# Side-chain chemistry at a nanobody interface with a DeoR family regulator

An exposed β-strand offers a binder backbone groups for hydrogen bonding, but the side chains around it mix grease with charge and must be accommodated too. This was the problem posed by a site on a DeoR family transcriptional regulator from Parabacteroides, here approached with a nanobody. All structures and outcomes below were computed, and remain plausible but untested predictions.

Target sequence: MSESMTETKLTERQMKMLNLIKELPTITAKKMSETLSVSQRTVERDLSTLKNKGVLMREGKDNDGLWQILITMG

Starting nanobody: QVQLQESGGGLVQAGGSLRLSCAVSGSFANINSMGWYRQAPGKQREFVASIQRTGTLYYRDSVKGRFTISRDNAKNTVYLQMNSLKPEDTAVYYCNAIYLDRLHPFNLYRYWGQGTQVTVSS

A model of the two together, with the target as the first chain:
């Protein structure tokens, strides 16, 4: 592994998505996109980014999984 | 500066147990989340388990019931107890810590240890 520390700045939209997930862990990308008035593709890219940065994980199969937030918010 | 030091890896037969430790030098009380990731040769690093500042625990489905993450605040150390090990658990295990910027919660810092090899023979 090549790095011992990384810094990440979450966007305001990504923080809003985390709050939506905290309130309803079964929320779909479609529902988040409707709530945030952005494309579903944008939401899916943000979810992938949050997962890659260690903030979010999804357990189970794509259609049956739940989002788990790996950091304490608030 | 924060440093994470893993220990406890090794070679074990399938069905066996190992206990990994991650000692933190630096600010332990301010850690927002700590966890373990693993990486097998030729594969992407994957989440294994985490413990949040609040004590909330998360596990990858494939390790639930076999692995336990815990924290000892007196020793500034996080543990991963691995039971019923399988050959597919073979990987380098990395300790990870996440801190949030108190003034700008949109900013987070993620630290990694150097890794410890776990090898499970069949």
């Amino acid at each position: 592994m090549s790095e011992s520390m990384t810094e990440t700045k979450l966007t305001e939209r990504q923080m809003k998505m985390l709050n939506l997930i905290k309130e309803l862990p079964t929320i779909t990308a479609k529902k988040m996109s409707e709530t945030l008035s952005v494309s579903q593709r944008t939401v899916e890219r943000d979810l992938s980014t949050l997962k890659n940065k260690g903030v979010l994980m999804r357990e189970g199969k794509d259609n049956d999984g739940l989002w788990q937030i790996l950091i304490t918010m608030g | 500066q924060v440093q994470l030091q893993e220990s406890g890896g090794g070679l074990v037969q399938a069905g066996g147990s190992l206990r990994l430790s991650c000692a933190v030098s630096g600010s332990f009380a301010n850690i927002n989340s700590m966890g373990w990731y693993r990486q097998a040769p030729g594969k992407q690093r994957e989440f294994v388990a985490s413990i949040q500042r609040t004590g909330t625990l998360y596990y990858r489905d494939s390790v639930k019931g076999r692995f336990t993450i815990s924290r000892d605040n007196a020793k500034n150390t996080v543990y991963l107890q691995m039971n019923s090990l399988k050959p597919e658990d073979t990987a380098v295990y990395y300790c990870n810590a996440i801190y949030l910027d108190r003034l700008h919660p949109f900013n987070l810092y993620r630290y990694w240890g150097q890794g410890t090899q776990v090898t499970v023979s069949s």

Numbering runs sequentially along each chain, without an antibody scheme. Each step mutated the parent sequence, the best nanobody up to that point, and was compared with it.

## Leu100 to Tyr, Leu108 to Asn and Tyr109 to Arg

These CDR3 mutations gave far poorer predicted binding and were discarded. Leu108 had paired its backbone with target Thr8 and rested against Thr8 and Leu10, Tyr109 had met target Glu7, and Leu100 had grazed target Ile71 and Thr72. The variant could not be placed reliably. Polar Asn may have suited the leucine's niche badly, but no mutation was isolated.

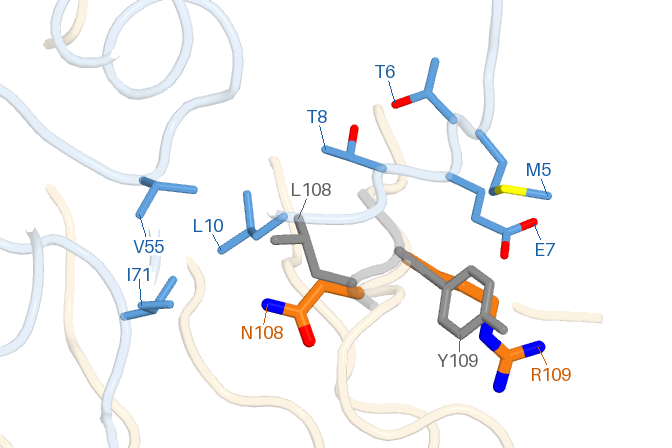
Leu108 to Asn and Tyr109 to Arg, overlaid on the parent pose near target Glu7, Thr8 and Leu10, with old side chains gray, new ones orange and target residues blue. Dashes in these pictures mark polar contacts in a single prediction; the text follows the consensus of the predictions, so the two can differ.

## Asn30 to Ser

The Ser30 form was predicted to perform on a par with the parent sequence, which was retained. Neither side chain at this CDR1 position kept steady contact with the target.

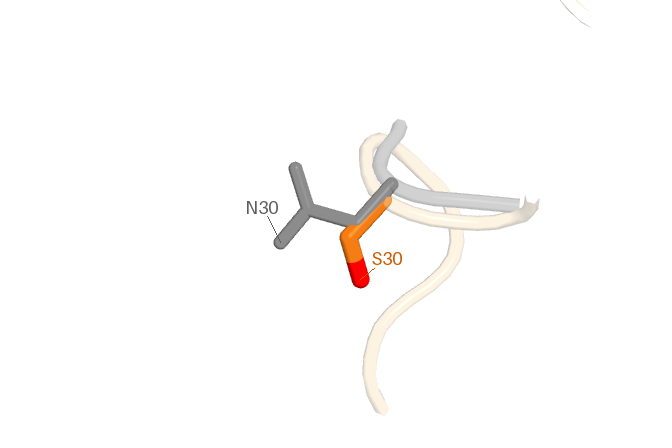
Asn30 to Ser, with no target residue close enough to draw.

## Gln52 to Phe and Ile98 to Met

Modelled binding fell sharply, and both mutations were dropped. In CDR2, Gln52 had hydrogen-bonded to target Thr72 and the Ile69 backbone, while Ile98 in CDR3 had touched target Ile71. No dependable pose emerged. Phe cannot make those bonds and may have been too bulky, although Met could also have contributed.

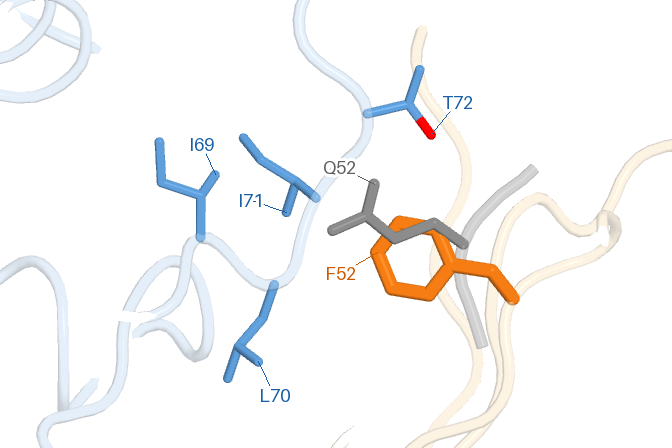
Gln52 to Phe beside target Ile69, Leu70, Ile71 and Thr72.

## Arg110 to Ser

This CDR3 mutation left predicted binding essentially unaffected and was not adopted. Ser kept hydrogen bonds to the backbones of target Thr6 and Lys53, but lost the bond to target Asn52 and the packing against Lys53. Binder Ile98 newly met target Gly54. The long, charged side chain appeared dispensable.

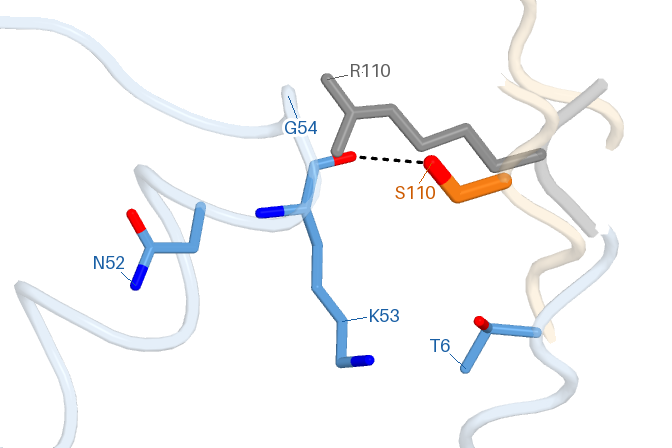
Arg110 to Ser near target Thr6, Asn52, Lys53 and Gly54.

## Leu108 to Glu

The Glu108 form performed far worse in the model and was rejected. With no credible pose, the CDR3 leucine's contacts with target Thr8 and Leu10 had no counterpart. Burying a carboxylate in this largely nonpolar niche would probably cost hydration without compensation.

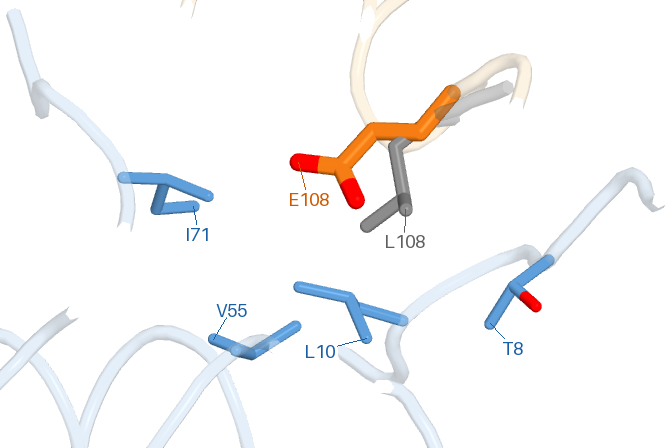
Leu108 to Glu, overlaid on the parent pose near target Thr8, Leu10, Val55 and Ile71.

## Tyr58 to Phe, Asn107 to Thr and Arg110 to Leu

Predicted binding went up, and this variant became the parent sequence. Phe58 in CDR2 preserved the ring's contacts with target Gln68 and Leu70. In CDR3, Thr107 settled against target Glu7, which Asn had only brushed, and Leu110 kept the Thr6 backbone pairing and Lys53 packing despite losing Arg's other hydrogen bonds. Binder Gln52 traded its bond to target Thr72 for one to the Ile71 backbone. Less polar side chains may have eased burial, but their shares could not be separated.

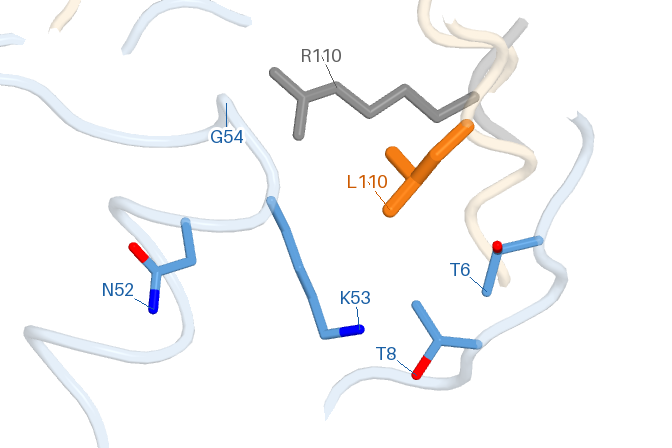
Arg110 to Leu near target Thr6, Thr8, Asn52 and Lys53.

## Asn32 to Tyr and Ser33 to His

This CDR1 pair gave poorer predicted binding and was set aside. Asn32 had lain against target Ile71 and Thr72 and hydrogen-bonded to the Thr72 backbone, whereas Tyr made no lasting contact. His33, reaching further than Ser, took over those interactions, apparently an inadequate exchange.

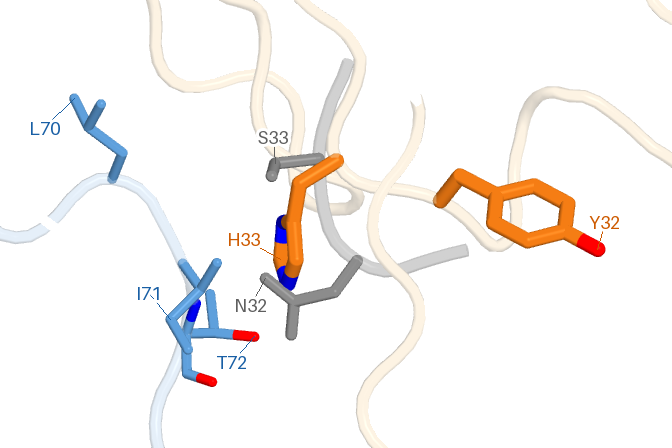
Asn32 to Tyr and Ser33 to His beside target Leu70, Ile71 and Thr72.

## Ser33 to Glu, Tyr109 to Phe and Tyr111 to Lys

The variant was expected to perform far worse than the parent sequence, which stayed. Ser33 in CDR1 had skimmed target Leu70 and Ile71, while CDR3 Tyr109 and Tyr111 had covered target Glu7 and Met5, respectively. The model found no reliable arrangement, perhaps because charges now faced nonpolar side chains.

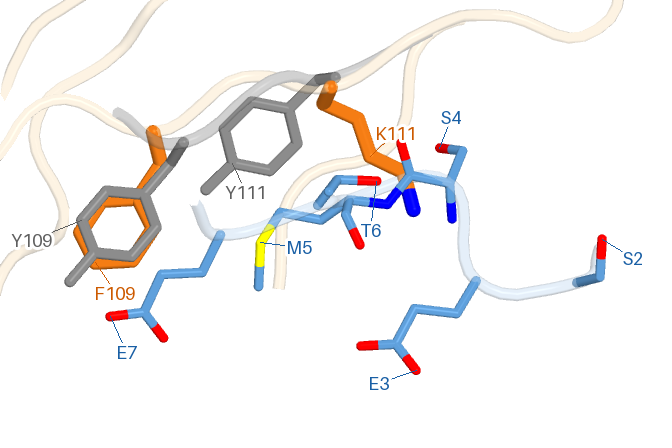
Tyr109 to Phe and Tyr111 to Lys, overlaid on the parent pose near target Met5, Thr6 and Glu7.

## Asn32 to Gly, Phe58 to Leu and Tyr59 to Ile

Computed binding dropped steeply, and none was kept. Gly removed the CDR1 side chain at target Ile71 and Thr72, and Leu removed the CDR2 ring at target Gln68 and Leu70. Neighbouring Tyr59 had scarcely reached target Met57 and Glu59. Without a trustworthy pose, the cause remained unresolved.

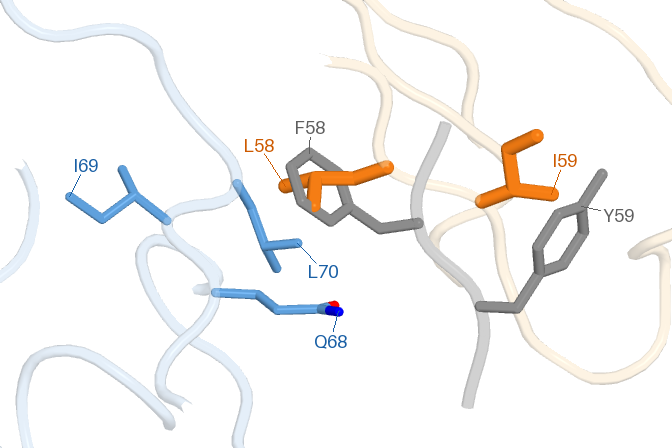
Phe58 to Leu and Tyr59 to Ile near target Gln68, Ile69 and Leu70.

## Asn32 to Gly, Leu100 to Ile and Leu108 to Phe

These mutations gave much poorer predicted binding and were abandoned. The variant had no convincing placement. Phe might have overfilled the CDR3 niche at target Thr8 and Leu10, but losing the Asn32 side chain could equally have mattered. Leu100 had only grazed target Thr72.

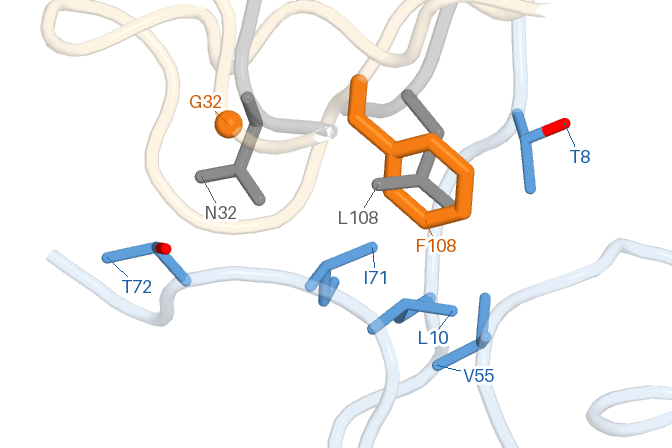
Leu108 to Phe and Asn32 to Gly near target Thr8, Leu10, Ile71 and Thr72.

## Arg53 to Gln and Tyr109 to Ser

This form was predicted to outperform the parent sequence and replaced it. CDR2 position 53 remained marginal to target Thr72, and Ser109 gave up Tyr's close contact with target Glu7. Elsewhere in CDR3, Arg102 gained hydrogen bonds to the backbones of target Thr72 and Met73 and lay against Met73, suggesting an indirect benefit through loop rearrangement.

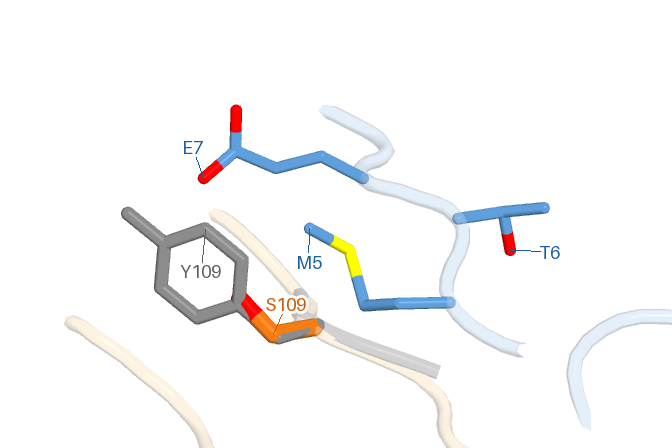
Tyr109 to Ser beside target Met5, Thr6 and Glu7.

## Ser33 to Pro and Leu110 to Ile

Predicted binding went down greatly, and neither was retained. Ile110 matched Leu's contacts, and Pro33 pressed closer to target Leu70 and Ile71. However, binder Asn32 lost its packing and its bond to the target Thr72 backbone, bonding to that side chain instead. Rigid proline may have distorted CDR1, though it was not tested alone.

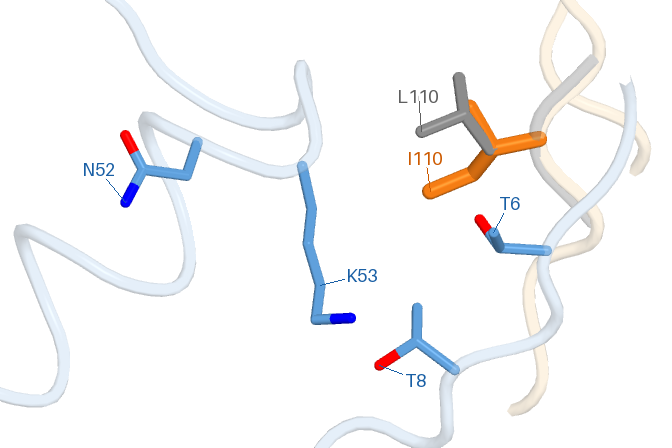
Leu110 to Ile near target Thr6, Thr8, Asn52 and Lys53.

## Ser109 to Tyr

This reversion gave poorer modelled binding, so Ser stayed. Tyr regained target Glu7, but binder Arg102 lost its hold on target Thr72 and Met73. The isolated change supported the inference that Ser109 helped by letting another part of CDR3 engage.

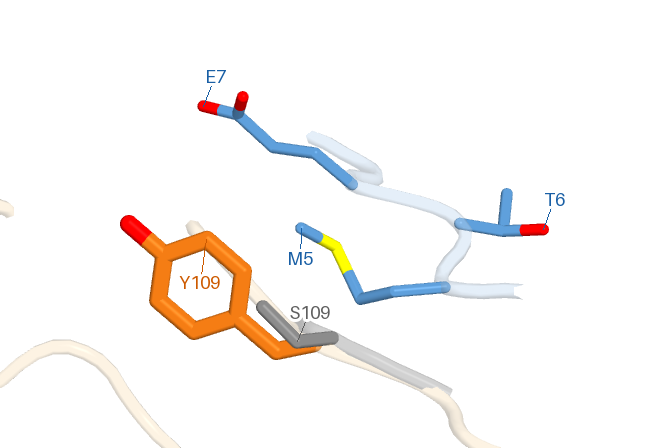
Ser109 to Tyr beside target Met5, Thr6 and Glu7.

## Gln52 to Asn

The Asn52 form performed better in the model and became the parent sequence. The shorter CDR2 amide gave up hydrogen bonds to the backbones of target Ile69 and Ile71, and only lightly touched target Leu70 and Thr72. The contacts did not explain the gain.

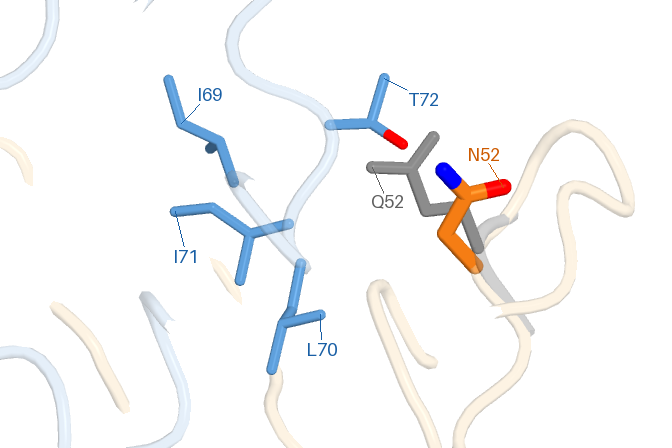
Gln52 to Asn beside target Ile69, Leu70, Ile71 and Thr72.

## Asn30 to Ser

On this parent sequence, predicted binding stayed put, and Asn was kept. The CDR1 position again lay clear of the target, and a new hydrogen bond between binder Thr107 and target Lys9 brought no evident benefit.

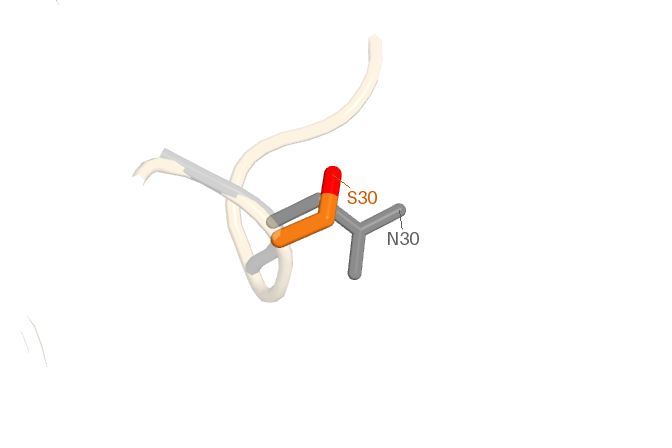
Asn30 to Ser, with no target residue within drawing range.

## Asn32 to Asp, His104 to Arg and Ser109 to Tyr

The combination gave far poorer predicted binding and was discarded. Asp32 kept Asn's contacts and added a hydrogen bond to target Thr72, while Arg104 in CDR3, unlike His, just reached target Glu7. Tyr109 again met Glu7 as binder Arg102 lost its hydrogen bonds. That reversion probably explained part of the decline.

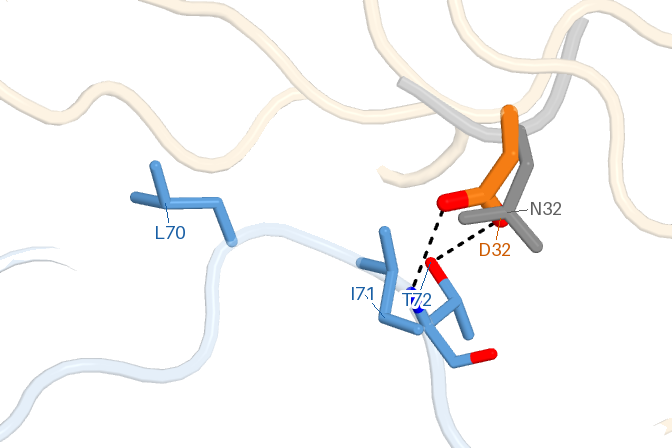
Asn32 to Asp beside target Leu70, Ile71 and Thr72.

## Ser50 to Ala and Thr107 to Ser

This form was predicted to perform far worse, leaving the parent sequence unchanged. CDR2 position 50 stayed peripheral to target Leu70. Ser107, lacking Thr's methyl group, loosened its contact with target Glu7, and binder Pro105 and Arg102 lost packing against target Lys9 and Met73. CDR3 may have slackened, but Ala50 could not be excluded.

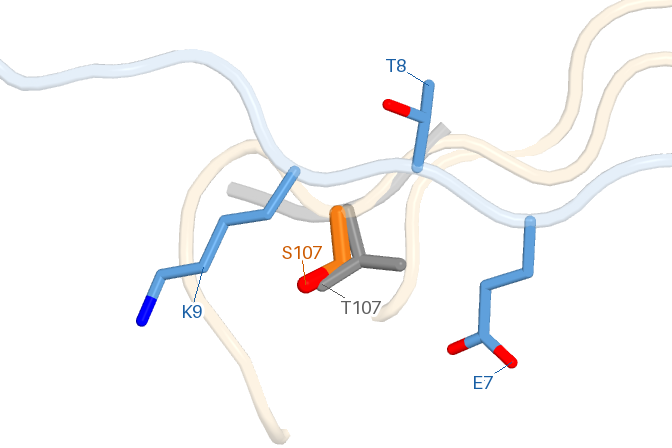
Thr107 to Ser beside target Glu7, Thr8 and Lys9.

## The resulting design and the preferences of the site

The best design carried Asn52, Gln53, Phe58, Thr107, Ser109 and Leu110. It was predicted to bind far better than the starting nanobody, with moderate confidence in its interface.

Final nanobody: QVQLQESGGGLVQAGGSLRLSCAVSGSFANINSMGWYRQAPGKQREFVASINQTGTLFYRDSVKGRFTISRDNAKNTVYLQMNSLKPEDTAVYYCNAIYLDRLHPFTLSLYWGQGTQVTVSS

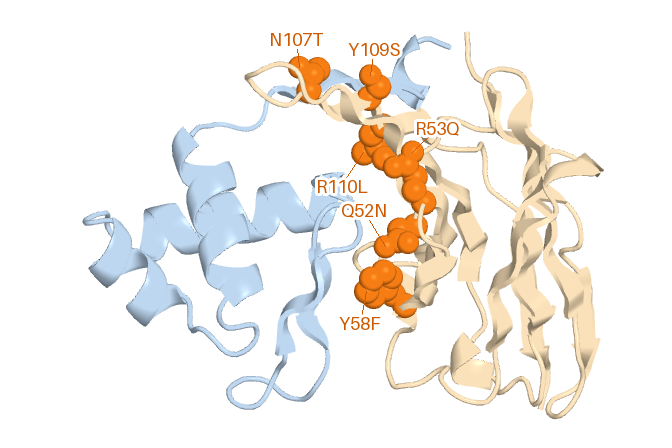
The final complex, with the target pale blue, the binder pale orange and side chains differing from the start as orange spheres.

The predictions favored backbone pairing of binder Phe106, Leu108, Leu110 and Trp112 with target Leu10, Thr8, Thr6 and Ser4, respectively. Leu108 suited the nonpolar surface of target Leu10 and Val55, with Phe106 against target Met15 and Tyr111 against target Met5. Position 110 needed no charge, and a small Ser109 apparently let Arg102 reach the target's C-terminal backbone.

Around target Leu70 to Thr72, the preferred design placed binder Phe47 and Phe58 against Leu70, Ile98 against Ile71 and Asn32 at Thr72, with Asn favored over Gln at binder position 52. The clearest things to avoid were Glu at 108 and Tyr at 109. Replacing Asn32, Ser33 or Thr107 also accompanied predicted losses, though only in combination with other mutations.